The target is Polymer-forming cytoskeletal protein.

Target sequence: MAIFNKGGISPTSSSSSETTVISSGARIEGKFYFASMLHVDGELSGIIHSESIVVIGKNGNLKGELQADKIVVNGCFEGQLEANSLEILAGGVVNGDISTQKISIENGGRFNGTSKIKEDTIKLIENNNEE

Starting minibinder sequence: SLLAEFERVKAEMRRGKRELEQGKPADKVKFPMSEMASVHRRFKAIDPAKAQAVMDFFDEHHKPFIRAQQ

Predicted starting complex, target first:
């Protein structure tokens, strides 16, 4: 049913409704919490917290503060993000500050800003333990 | 069981990836990313090693779908 209804937000697009989709053309600002997967194809800004995976699609633009377990960037992110894993795909752009345990950038992906190791899981800051 | 669900979701993702690679339009491919995310979250609570295995599988199979983009 929902597969035939491609357009805008579709909470039943492939399976049970655990994915939130911000469709192209949407512009939303605020504070958000998602227990499950978030897919951004429009413009989303503010403070975003996800318990799982956030995907910024090719046309997606996410701005502000983002925290998730895994973040995949095929579009554009600007601001501050924290994740266990960050992946920037070819064509994806991250501008700002990141805090992550693992980062992967495909050829053609771009990162501009600062990066540091996420403290609460790995004690990799021993070499930087001076101010 | 959660393991059986993981195996089922893996099979679905492999099929979806194959369909995309064969040229099927992305909006016609069923790709259970939300189900994979749910399996990952549920394993995180009880078995971190399996949660990592879920993420490793996701990392290996998701790119064709994301690149074809919605």
């Amino acid at each position: 049913m929902a597969i035939f209804n491609k357009g805008g937000i579709s909470p039943t697009s492939s399976s049970s409704s655990e994915t939130t989709v911000i469709s192209s053309g949407a512009r939303i600002e605020g504070k958000f919490y998602f227990a499950s997967m978030l897919h951004v194809d429009g413009e989303l800004s503010g403070i975003i917290h996800s318990e799982s995976i956030v995907v910024i699609g090719k046309n997606g633009n996410l701005k502000g503060e983002l925290q998730a377990d895994k973040i995949v960037v095929n579009g554009c992110f600007e601001g501050q993000l924290e994740a266990n894993s960050l992946e920037i795909l070819a064509g994806g752009v991250v501008n700002g500050d990141i805090s992550t345990q693992k980062i992967s950038i495909e050829n053609g992906g771009r990162f501009n800003g600062t990066s540091k190791i996420k403290e609460d899981t790995i004690k990799l800051i021993e070499n930087n333990n001076e101010e | 069981s959660l393991l059986a669900e993981f195996e089922r979701v893996k099979a679905e993702m492999r099929r979806g990836k194959r369909e995309l690679e064969q040229g099927k339009p992305a909006d016609k491919v069923k790709f259970p990313m939300s189900e994979m995310a749910s399996v990952h979250r549920r394993f995180k609570a009880i078995d971190p090693a399996k949660a990592q295995a879920v993420m490793d599988f996701f990392d290996e199979h998701h790119k064709p779908f994301i690149r074809a983009q919605q």

All structures and effects described here are predictions from a structural model, and none has been verified by measurement.

## Mutant 1: Ala37Ser

According to the structural model, Ala37Ser leaves binding essentially unaffected. The starting binder cannot be placed reliably on the target, so there are no earlier contacts to compare. The new serine, in helix 2, rests against target Met37 and hydrogen-bonds to its backbone, but the start remains the running best.

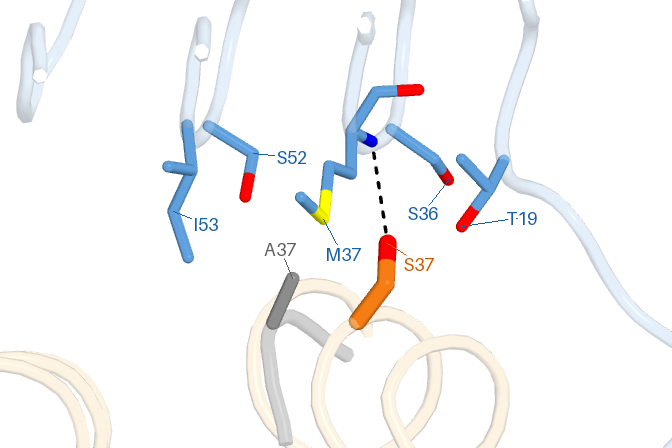
Ala37Ser, with the old side chain in gray, the new one in orange, and target Thr19, Ser36, Met37, Ser52 and Ile53 in blue. The close-ups each come from a single predicted structure, whose polar contacts are dashed; some don't hold up in repeat predictions, and the text doesn't count them.

## Mutant 2: Ala37Ser and Gln69Ser

Evaluated together, Ala37Ser and Gln69Ser greatly help predicted binding. In place of an uncertain pose, binder Ser37 now sits against target Met37 and Ile53 and hydrogen-bonds with target Ser52. Binder Ser69, in helix 3, only grazes target His39. Since Ala37Ser alone changes little, Gln69Ser appears to matter, though so light a contact does not explain why. Both replacements are carried forward.

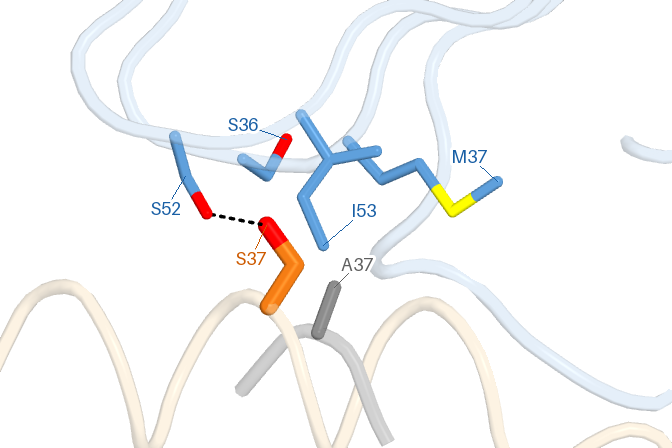
Ala37Ser beside target Ser36, Met37, Ser52 and Ile53.

## Mutant 3: Ser38Tyr and Arg41Lys

Adding Ser38Tyr and Arg41Lys to helix 2 should make binding much weaker. In the running best, Ser38 has no stable partner, while Arg41 hydrogen-bonds to the backbone of target Ala35 and lies against that residue and target Glu51. The mutant no longer docks convincingly. Tyrosine's bulk, the loss of arginine or both could be responsible, and neither replacement is kept.

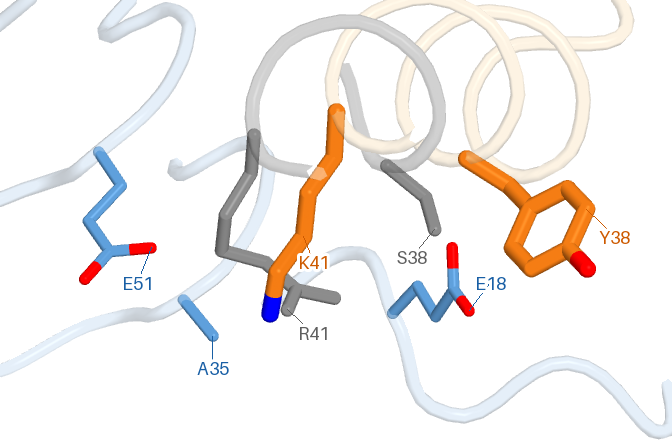
Ser38Tyr and Arg41Lys with target Glu18, Ala35 and Glu51.

## Mutant 4: Phe31Asn

For Phe31Asn, the predicted binding outlook is positive. This binder loop position has no lasting contact with the target before or after, and binder Ser37 actually loses its packing against target Met37, so the contacts do not explain the gain. A small polar residue may simply suit the loop better. Asn31 joins the running best.

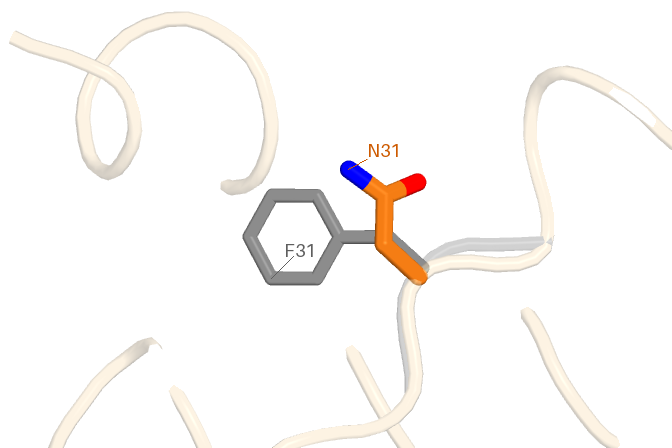
Phe31Asn, with no target residue near enough to be drawn.

## Mutant 5: Asp59Glu

In the model, Asp59Glu decreases binding. Asp59, in helix 3, forms salt bridges with target Lys70 and Lys102, close to the like charge of target Glu87. Glutamate keeps those bridges, leans on target Lys70 and adds a hydrogen bond to target Ser85, while binder Ser37 regains its packing with target Met37. Nothing here obviously accounts for a loss, though the longer side chain may be costlier to hold in place. Asp59 stays.

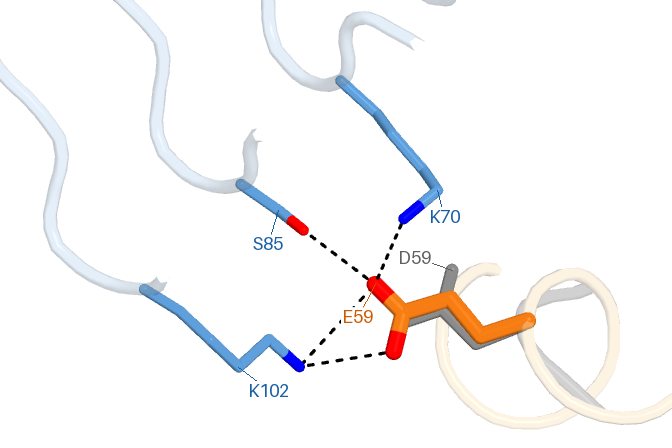
Asp59Glu near target Lys70, Ser85 and Lys102.

## Mutant 6: Arg42Tyr

On evaluation, Arg42Tyr hurts predicted binding. Neither residue at this helix 2 position engages the target steadily, but its neighbors suffer. Binder Ser37 loses its backbone hydrogen bond to target Ser52, and binder Arg41 and Lys44 lose their packing with target Glu51 and Asp69, respectively. That suggests a shift in how the helix is seated. The running best keeps Arg42.

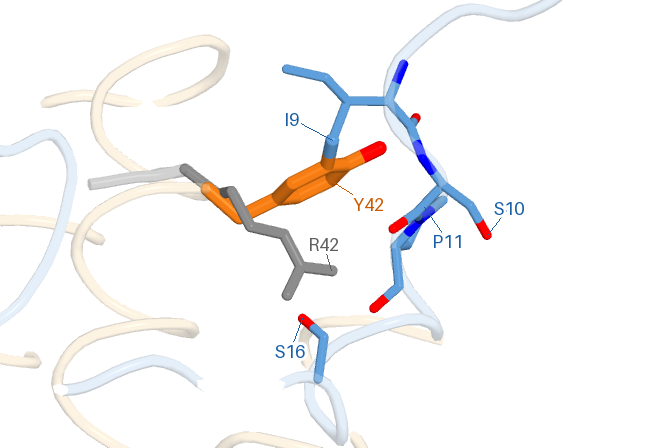
Arg42Tyr with target Ile9, Ser10, Pro11 and Ser16.

## Mutant 7: Ile66Ala

Introducing Ile66Ala is expected to make binding far weaker. From helix 3, Ile66 nestles against a hydrophobic patch formed by target Val55, Val72 and Leu89. Alanine only brushes target Val72, Asn74 and Leu89, and its methyl group is probably too small to cover the patch. Renewed packing between binder Ser37 and target Met37 does not compensate, and Ile66 is retained.

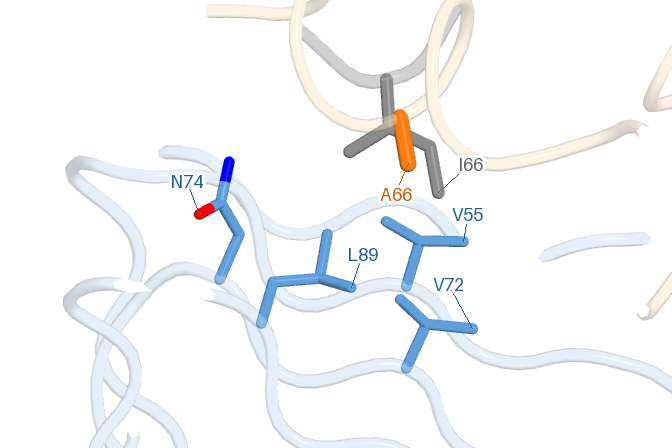
Ile66Ala with target Val55, Val72, Asn74 and Leu89.

## Mutant 8: Pro48Glu

The computed binding outlook for Pro48Glu is negative. Neither proline nor glutamate holds a target contact from this position in helix 3. Yet hydrogen bonds disappear along helix 2: the backbone bond between binder Ser37 and target Ser52, the bond from binder His40 to the same serine, and that from binder Lys44 to the backbone of target Glu51. Proline's restricted backbone may help set the angle between the helices. Pro48 stays.

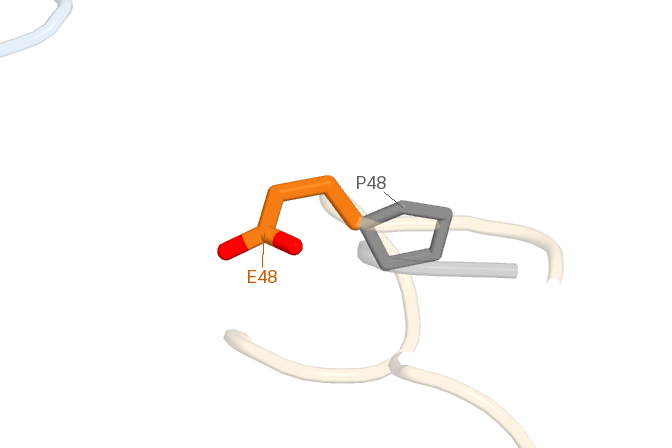
Pro48Glu, with no target residue within drawing distance.

## Mutant 9: Asp59Asn

The structural model has Asp59Asn decreasing binding sharply. Asparagine still touches target Lys70 and hydrogen-bonds to it, but the neutral amide cannot keep aspartate's salt bridges to target Lys70 and Lys102. Taken with the milder loss for glutamate, this suggests that negative charge matters most here, with the shorter side chain preferred. The running best is unchanged.

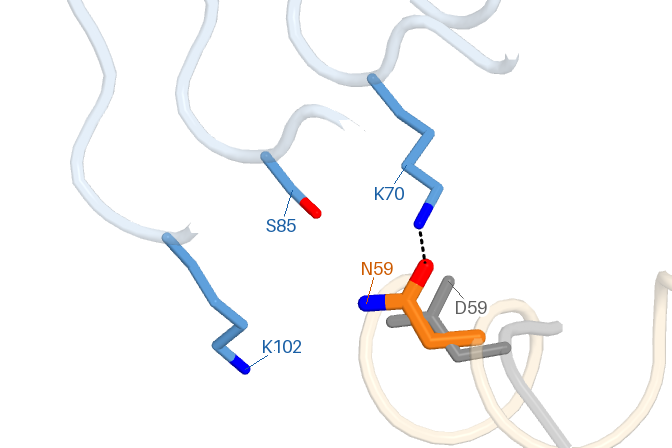
Asp59Asn near target Lys70, Ser85 and Lys102.

## Mutant 10: Gln70Trp

When modelled, Gln70Trp hurts binding badly. The binder's terminal glutamine lies against target Lys58, whereas tryptophan settles against target His39 instead. The large aromatic ring seems a poor exchange for a flexible polar side chain beside that lysine, and the binder keeps Gln70.

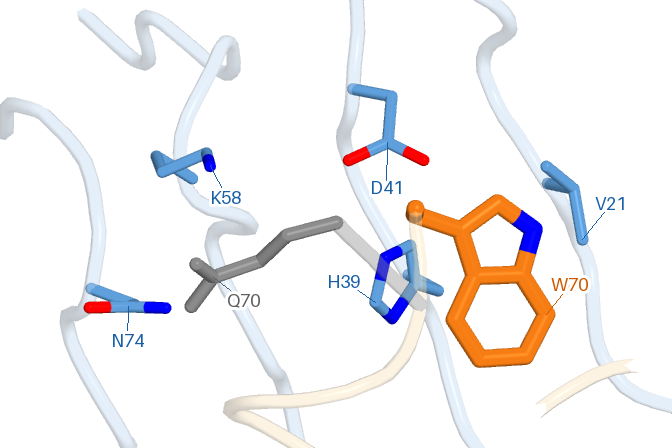
Gln70Trp with target Val21, His39, Asp41, Lys58 and Asn74.

## Mutant 11: Arg41Lys

Adding Arg41Lys on its own is predicted to make binding weaker. Lysine preserves the charge and the hydrogen bond to the backbone of target Ala35, but not the packing against target Ala35 and Glu51. Binder Ser37 also loses its backbone hydrogen bond to target Ser52. Arginine's broad, flat guanidinium group probably supplies a surface that lysine lacks, which may account for part of the loss in mutant 3. Arg41 remains.

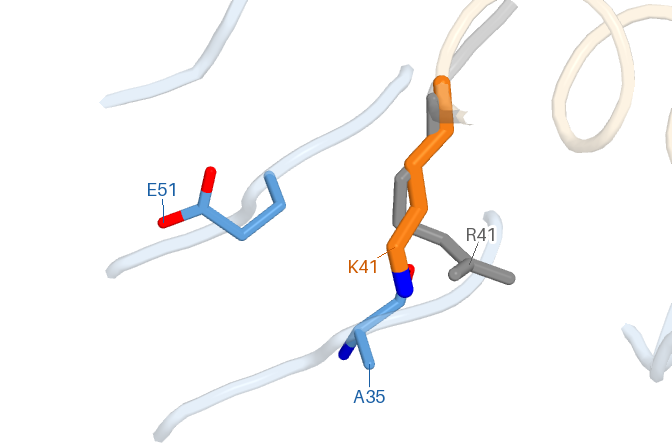
Arg41Lys beside target Ala35 and Glu51.

## Mutant 12: Ser34Gly

For Ser34Gly, the modelled binding outlook is strongly positive. Ser34, in helix 2, presses against target Glu18 and Thr19, while glycine only skims these and target Met37. The gains appear nearby: binder Ser37 now packs against target Met37 and hydrogen-bonds to its backbone, and binder Ser38 meets target Glu18. Glycine usually costs a helix some stability, but here removing the side chain plausibly lets the helix settle closer to the target. This mutant becomes the running best.

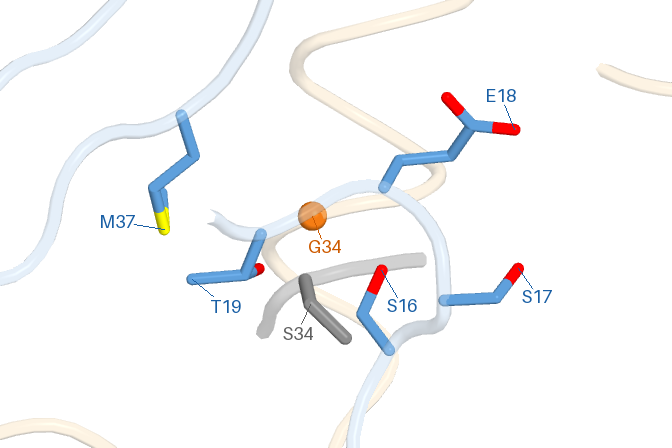
Ser34Gly with target Ser16, Ser17, Glu18, Thr19 and Met37.

## Mutant 13: Ser37Ala

According to the model, the reversion Ser37Ala decreases binding. Alanine still fits against target Met37 and Ile53, but the hydrogen bonds to target Ser52 and the Met37 backbone are gone. Binder Ser38 and Phe58 also lose their packing with target Glu18 and Met37, respectively. The hydroxyl therefore seems useful in this setting, although it makes little difference in the starting binder. Ser37 is kept.

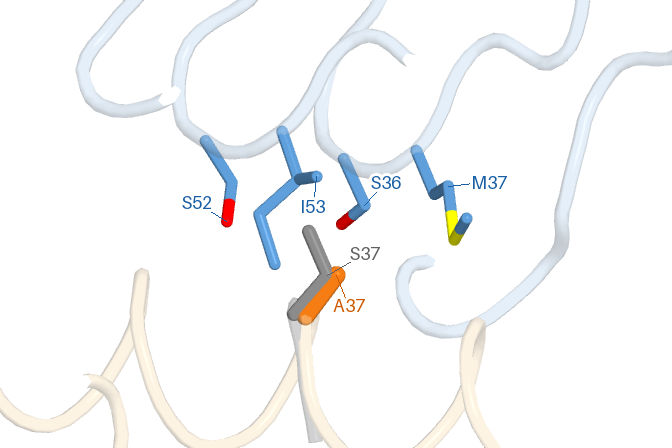
Ser37Ala beside target Ser36, Met37, Ser52 and Ile53.

## Mutant 14: His40Gln and Lys50Asn

Assessed as a pair, His40Gln and Lys50Asn hurt computed binding. His40, in helix 2, hydrogen-bonds to target Ser52 and rests against it and target Asp69. Glutamine hydrogen-bonds to both but gives up the packing. Position 50, in helix 3, has no persistent target contact either way. Losing the histidine ring is a plausible cause, but the two effects cannot be separated, and neither replacement is carried forward.

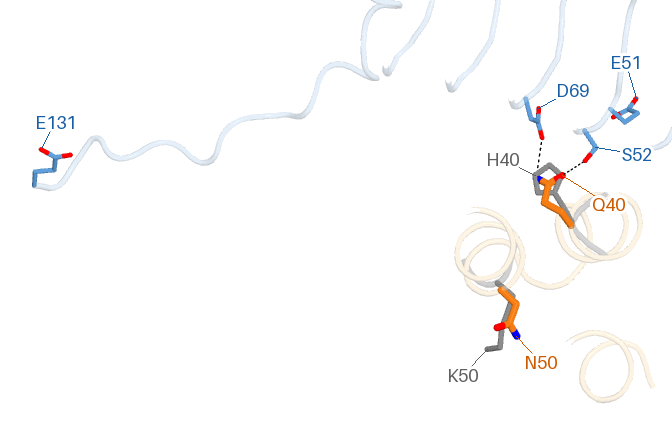
His40Gln and Lys50Asn with target Glu51, Ser52, Asp69 and Glu131.

## Mutant 15: Phe58Trp

Putting Phe58Trp into helix 3 is expected to make binding much weaker. Phe58 lies on the hydrophobic side chains of target Met37 and Ile53. Tryptophan keeps these contacts and also reaches target Lys70, so no lost contact explains the result. Its larger ring may fit awkwardly in a space suited to phenylalanine. Phe58 stays.

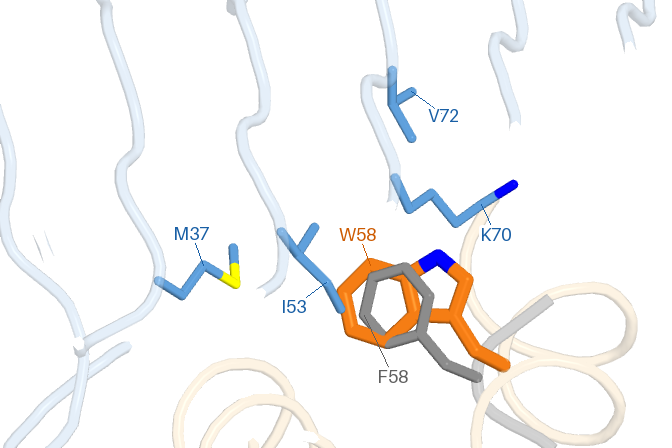
Phe58Trp with target Met37, Ile53, Lys70 and Val72.

## Mutant 16: Ser38Ala and Phe58Leu

With Ser38Ala and Phe58Leu, the predicted binding outlook is strongly negative. Binder Ala38 preserves serine's contact with target Glu18, and binder Glu35 gains one with target Ser16. Binder Leu58, however, touches target Ile53 without reaching target Met37. Together with the tryptophan result, this suggests that position 58 needs phenylalanine's size and shape, though Ser38Ala may share responsibility. Neither replacement is kept.

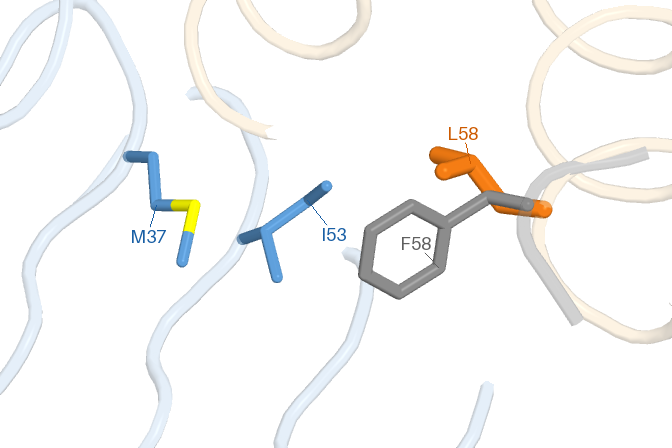
Phe58Leu beside target Met37 and Ile53.

## The best design and what the target wants

The best design overall is mutant 12, which carries Phe31Asn, Ser34Gly, Ala37Ser and Gln69Ser. It ranks far above the start, and its interface is predicted with confidence.

Final sequence: SLLAEFERVKAEMRRGKRELEQGKPADKVKNPMGEMSSVHRRFKAIDPAKAQAVMDFFDEHHKPFIRASQ

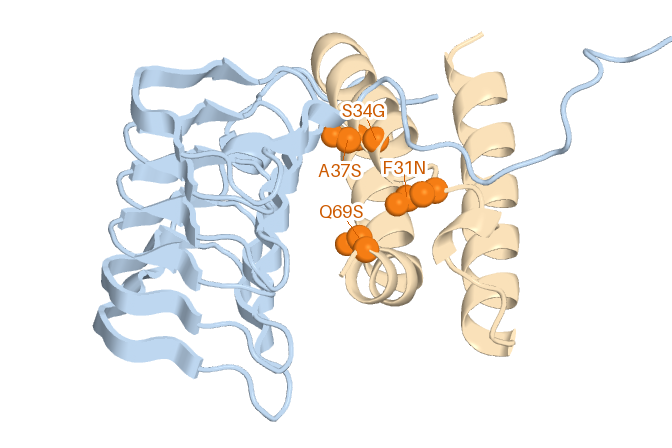
The whole final complex, with the target in pale blue, the binder in pale orange and the side chains that differ from the start as orange spheres.

Along binder helix 2, the predictions favor a close fit supported by hydrogen bonds. That means glycine at 34 and serine at 37, which bonds to target Ser52 and the backbone of target Met37, with binder Met33 resting on that same methionine. Farther along, they favor side chains that combine polar bonds with packing: His40 against target Ser52 and Asp69, Arg41 against target Ala35 and Glu51, and Lys44 at target Glu51 and Asp69.

On helix 3, they favor hydrophobic residues of matching size, with Phe58 over target Met37 and Ile53, and Ile66 over target Val55, Val72 and Leu89. They also favor a short acidic residue, Asp59, facing target Lys70. Other contacts on this helix are modelled but untested by replacement: binder Met55 lies against target Ile53 and Lys70, while binder His62, Lys63 and Arg67 engage the acidic patch of target Glu87 and Glu106. Binder Asn31, Arg42, Pro48 and probably Ser69 are preferred despite little or no direct contact.

The predictions argue against shrinking binder Ile66, neutralizing or lengthening Asp59, removing the Ser37 hydroxyl, trading Arg41 for lysine, restoring serine at 34, or placing tryptophan at 58 or 70.